The target is acylphosphatase from Hyphomicrobiales.

Target sequence: MSDTVERFRVTGLVQGVFYRKWAQANAEGLGLRGFVRNMGDGSVEAVLAGPKERLDAFAEACLAGPPNAKVEKVTRSAADEDDLPKRDGVEIADDG

Starting antibody Fv, with heavy (HC) and light (LC) chains each numbered sequentially: VH: QVQLQQSGPRLVRPSQTLSLTCAISGDSVGNFNAINSWIRQSPSRGLEWLGRTFVIVKWFNDYAVSVKSRITVNPDTSRNQFTLQLNSVTPEDTALYYCARVLHIGSLDEARTEYYWGQGTLVTVSS VL: QSALTQPASVSGSPGQSITISCTGTSSNIGGYKSVNWYQQHPDKAPKVLLYEVSKRPSGVSSRFSGSKSGNTASLTISGLQAEDQADYHCSSRASGTTFVFGGGTKLTVL

All structures and binding outcomes here are computer predictions, not measurements.

## Mutant 1

HC V57 rests against target A57 and E60, while HC K58 forms a salt bridge with target E53. If HC V57I/K58E were made, would you expect a stronger or weaker binder?

Much weaker, by prediction, so the starting design remains the parent sequence. The mutant has no reliable modelled pose. Swapping an attractive charge for a repulsive one beside target E53 is a plausible cause, but neither change is tested alone.

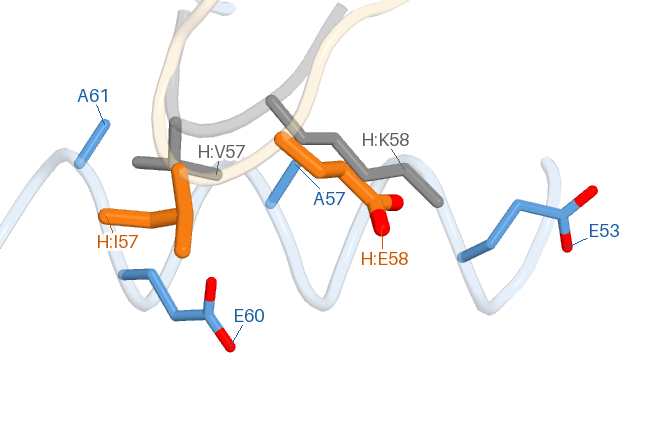
HC V57I/K58E near target E53, A57 and E60, with old side chains gray, new ones orange and target residues blue. Throughout, dashed lines are the polar contacts of just the one model drawn; the text goes by what most predictions agree on, which may be fewer bonds.

## Mutant 2

HC F60 lies against target L30, E53, R54 and A57, sharing the last with HC V57. Should HC V57I/F60L be considered a gain-of-binding variant?

No, it is predicted to lose a great deal of binding, and it cannot be placed confidently on the target. Leucine may cover this helical surface less well than a broad ring. However, HC V57I appears in both mutants so far and could itself be responsible.

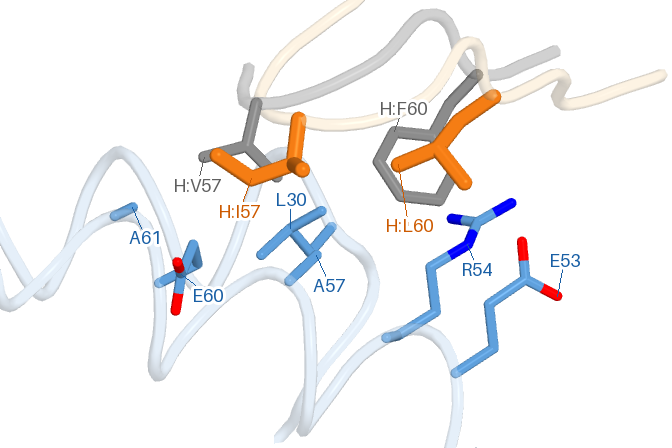
HC V57I/F60L beside target L30, E53, R54, A57 and E60.

## Mutant 3

LC Y32 hydrogen-bonds to target D88 and lies against D88 and G89. Does LC Y32N raise, lower or preserve binding?

It preserves predicted binding, and the parent sequence stays. The asparagine touches target R87, while LC K33 gains a salt bridge with target D88. These contacts may offset the loss of the ring.

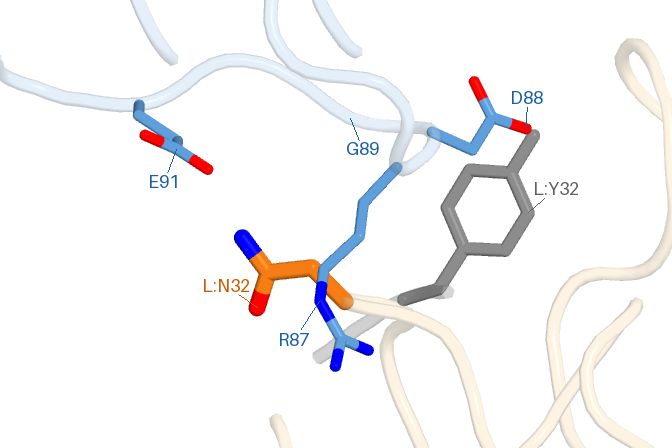
LC Y32N beside target R87, D88 and G89.

## Mutant 4

LC K33 only grazes target Q24 and E28, and LC G96 hardly reaches target G31. Is LC K33D/G96P harmful or helpful?

Helpful, according to the prediction, and both changes enter the parent sequence. LC D33 forms a salt bridge with target R87, and LC P96 settles against target G31, although HC R52 now lies near the like-charged target R54. Charge pairing and a stiffer loop could both contribute; this mutant cannot separate them.

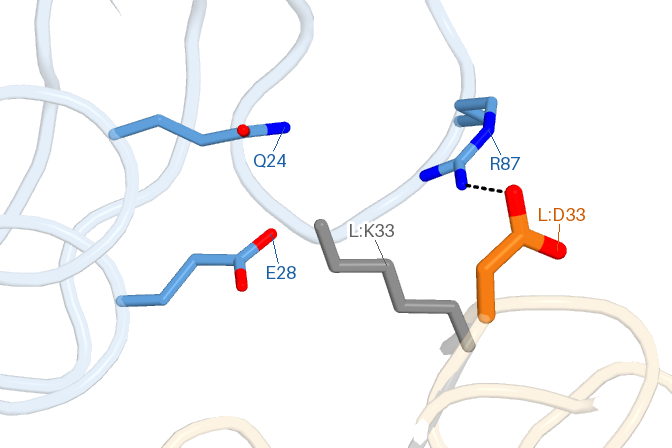
LC K33D with target Q24, E28 and R87.

## Mutant 5

HC D109, in CDR-H3, makes only marginal contact with target F18. Is the HC D109G variant predicted to be the better binder here?

No, it is predicted to be comparable and is not kept. Glycine also just brushes target F18, suggesting that the acidic side chain adds little.

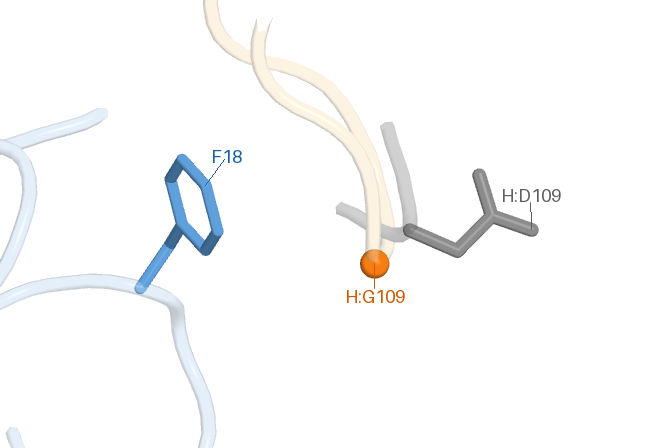
HC D109G near target F18.

## Mutant 6

HC G106, also in CDR-H3, has no consistent contact with the target. What happens to binding in the HC G106Y variant?

Predicted binding goes up sharply, and this becomes the parent sequence. The tyrosine lies against target W22, P66 and P67. Elsewhere, HC I56 gains contact with target N26, HC H104 meets target A25, and HC A111 replaces HC L108 against target F18. The ring probably fills an unused space between helix and loop, where tryptophan and proline offer good surfaces for aromatic packing.

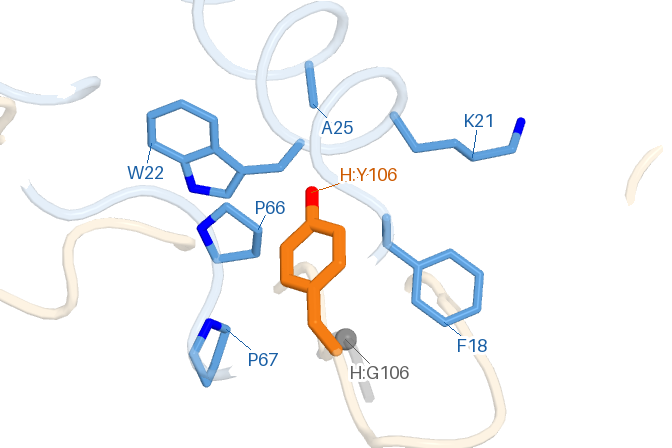
HC G106Y with target W22, P66 and P67.

## Mutant 7

HC Y106 now contacts target W22, P66 and P67. If HC Y106A were made, would you call the result a stronger or weaker binder?

Far weaker in the model, so tyrosine stays. Alanine scarcely reaches target P67, and HC H104 loses target A25. A methyl group seems too small to fill the space or support the neighboring contact.

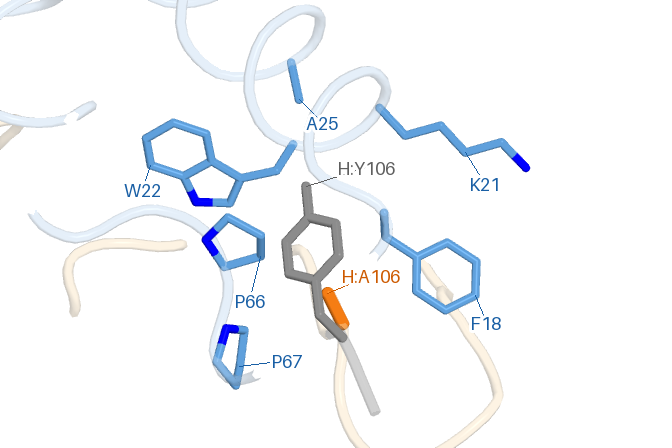
HC Y106A with target W22, A25, P66 and P67.

## Mutant 8

HC A111, in CDR-H3, sits against target F18. Should HC A111D be considered a gain-of-binding variant?

No, it is predicted to lose binding and is dropped. Aspartate leaves target F18 and only skims target K21, while HC H104 again loses target A25. A carboxylate probably suits the nonpolar ring poorly, and no salt bridge forms to compensate.

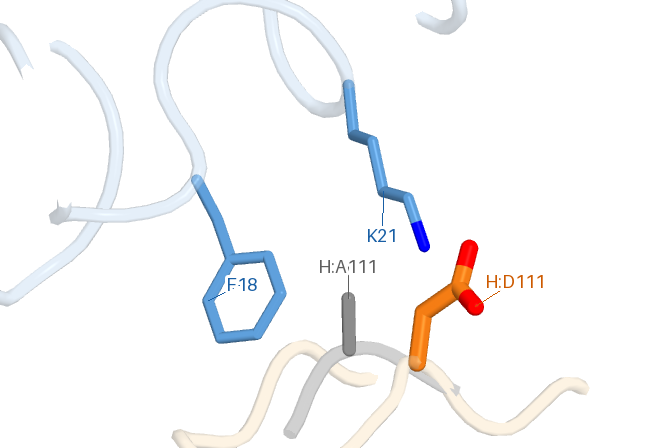
HC A111D near target F18 and K21.

## Mutant 9

HC Y106 rests on target W22, P66 and P67, whereas LC G30, in CDR-L1, has no lasting target contact. Does HC Y106F/LC G30Y raise, lower or preserve binding?

It is expected to preserve it, and neither change is adopted. HC F106 lies against target K21 and W22. LC Y30 makes a backbone hydrogen bond to target R87, and the backbones of LC G31 and target D88 pair up. The hydroxyl at HC 106 looks dispensable, though the LC change could mask a cost.

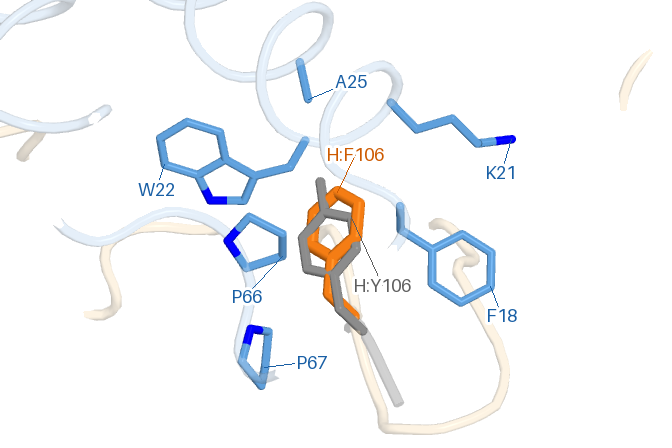
HC Y106F with target K21, W22, P66 and P67.

## Mutant 10

LC G30 still has no steady partner on the target. Is LC G30D harmful or helpful?

Neither, by prediction, so glycine remains. The aspartate makes only glancing contact with target R87, probably too little for their opposite charges to matter.

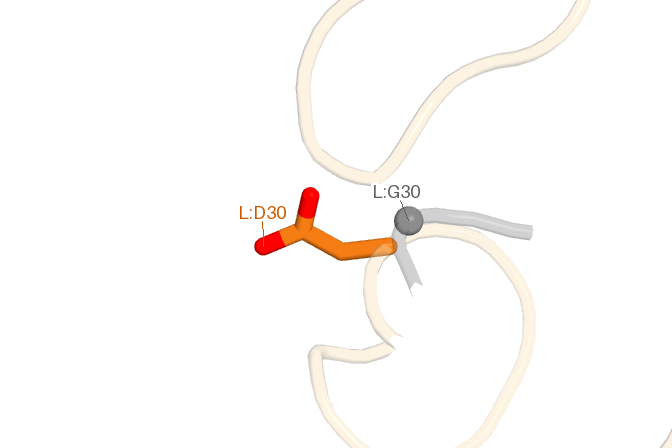
LC G30D, with no target residue close enough to be drawn.

## Mutant 11

LC P96, in CDR-L3, rests against target G31. Is the LC P96A variant predicted to be the better binder?

No, it is predicted to be about equal, and proline stays. Alanine holds the same contact, and LC G31 gains a backbone hydrogen bond with target D88. A small nonpolar side chain seems sufficient here, even without proline's rigidity.

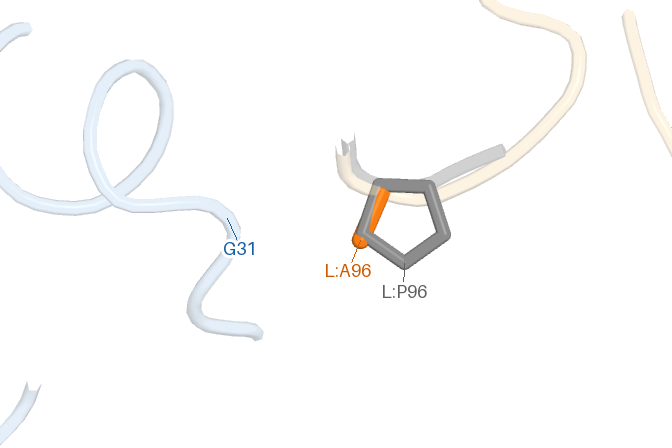
LC P96A beside target G31.

## Mutant 12

LC R93, in CDR-L3, hydrogen-bonds to the backbone of target E28. What happens to binding in the LC R93I variant?

Computed binding stays put, as does the parent sequence. Isoleucine cannot make that bond, and HC F54 loses target G29. In exchange, target K21 gains contact with HC Y106 and a salt bridge with LC E52, while LC G31 bonds to the backbone of target G89. The gains and losses may cancel.

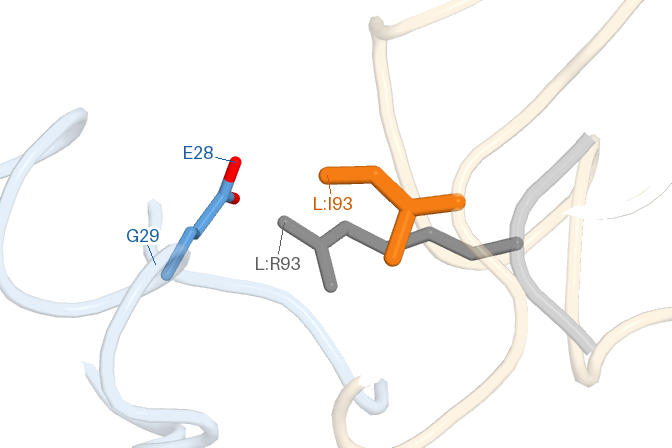
LC R93I near target E28 and G29.

## Mutant 13

HC Y106 contacts target W22, P66 and P67, and LC P96 contacts target G31. If HC Y106I/LC P96G were made, would you expect a stronger or weaker binder?

Much weaker, as modelled, and both changes are discarded. Isoleucine touches target F18, W22 and P67, while glycine nearly loses target G31. HC F54 parts from target L30 and HC H104 from target A25, although LC E52 gains a salt bridge with target K21 and LC R93 leans on target E28. A branched side chain may substitute poorly for a flat ring, but the glycine could share the blame.

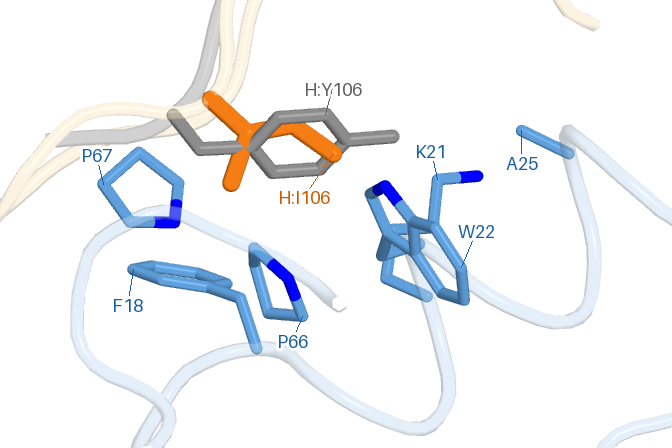
HC Y106I with target F18, W22, P66 and P67.

## Mutant 14

HC F32, in CDR-H1, only brushes target N26. Should HC F32S be considered a gain-of-binding variant?

Yes, it gains predicted binding and becomes the parent sequence. Serine touches target N26 just as lightly, and the one new contact is on the other chain, a backbone hydrogen bond between LC G31 and target D88. The local contacts do not explain the gain.

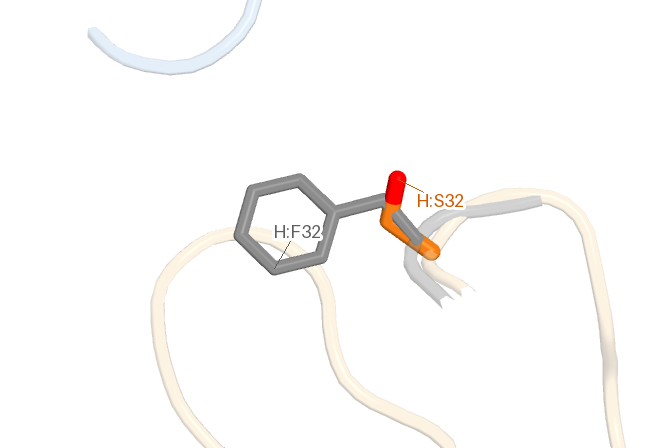
HC F32S, with no target residue near enough to be shown.

## Mutant 15

HC F54, in CDR-H2, covers target G29 and L30, and LC G31 shares a backbone hydrogen bond with target D88. Does HC F54L/LC G31A raise, lower or preserve binding?

It preserves modelled binding, leaving the parent sequence unchanged. Leucine keeps only target G29, and alanine rests against target D88 without the hydrogen bond. The lost contacts may be minor, or the two changes may offset each other.

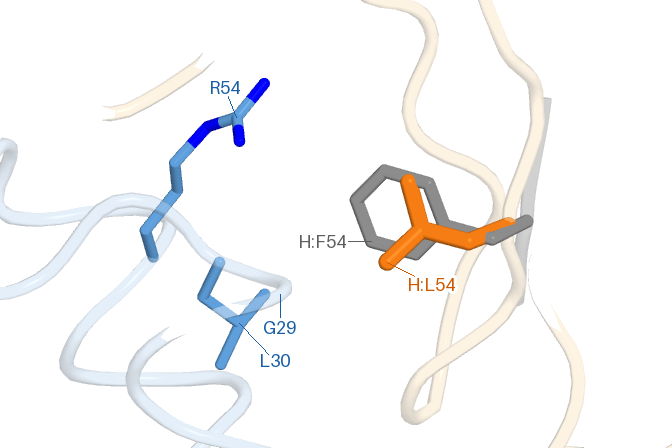
HC F54L with target G29, L30 and R54.

## What the predictions favor

The best design overall is mutant 14, which carries HC F32S/G106Y and LC K33D/G96P. It is predicted to bind far better than the start, with a confidently modelled interface.

Its sequence: VH: QVQLQQSGPRLVRPSQTLSLTCAISGDSVGNSNAINSWIRQSPSRGLEWLGRTFVIVKWFNDYAVSVKSRITVNPDTSRNQFTLQLNSVTPEDTALYYCARVLHIYSLDEARTEYYWGQGTLVTVSS VL: QSALTQPASVSGSPGQSITISCTGTSSNIGGYDSVNWYQQHPDKAPKVLLYEVSKRPSGVSSRFSGSKSGNTASLTISGLQAEDQADYHCSSRASPTTFVFGGGTKLTVL

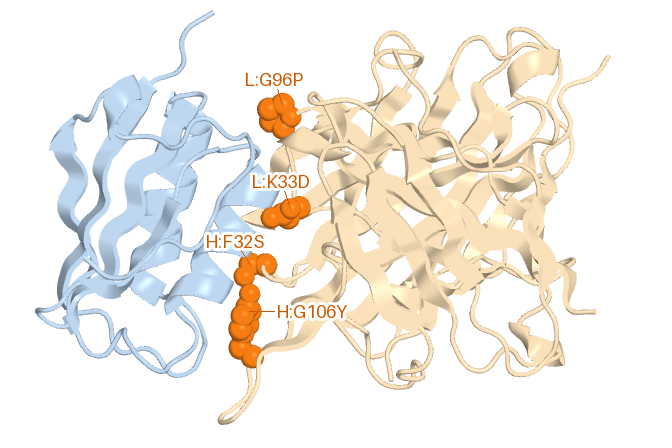
The whole final complex, with the target pale blue, the binder pale orange and side chains that differ from the start as orange spheres.

The clearest preference is for an aromatic ring at HC 106, against target W22, P66 and P67. Nearby, the predictions favor alanine over aspartate at HC 111, facing target F18, and tend to favor designs that keep HC H104 on target A25.

CDR-H2 lays HC V57 and F60 on the helical surface around target A57, while HC K58 and framework D62 pair with target E53 and R54. The predictions favor retaining HC V57, K58 and F60, though these are only changed in pairs.

On the LC, the favored combination is an aspartate at 33 facing target R87 and proline or alanine at 96 against target G31. Serine is preferred to phenylalanine at HC 32 for unclear reasons. HC 109 and LC 30, 32 and 93 tolerate the substitutions tried.

The predictions argue against a small side chain at HC 106, a negative charge beside target F18, and the pairs HC V57I/K58E, HC V57I/F60L and HC Y106I/LC P96G.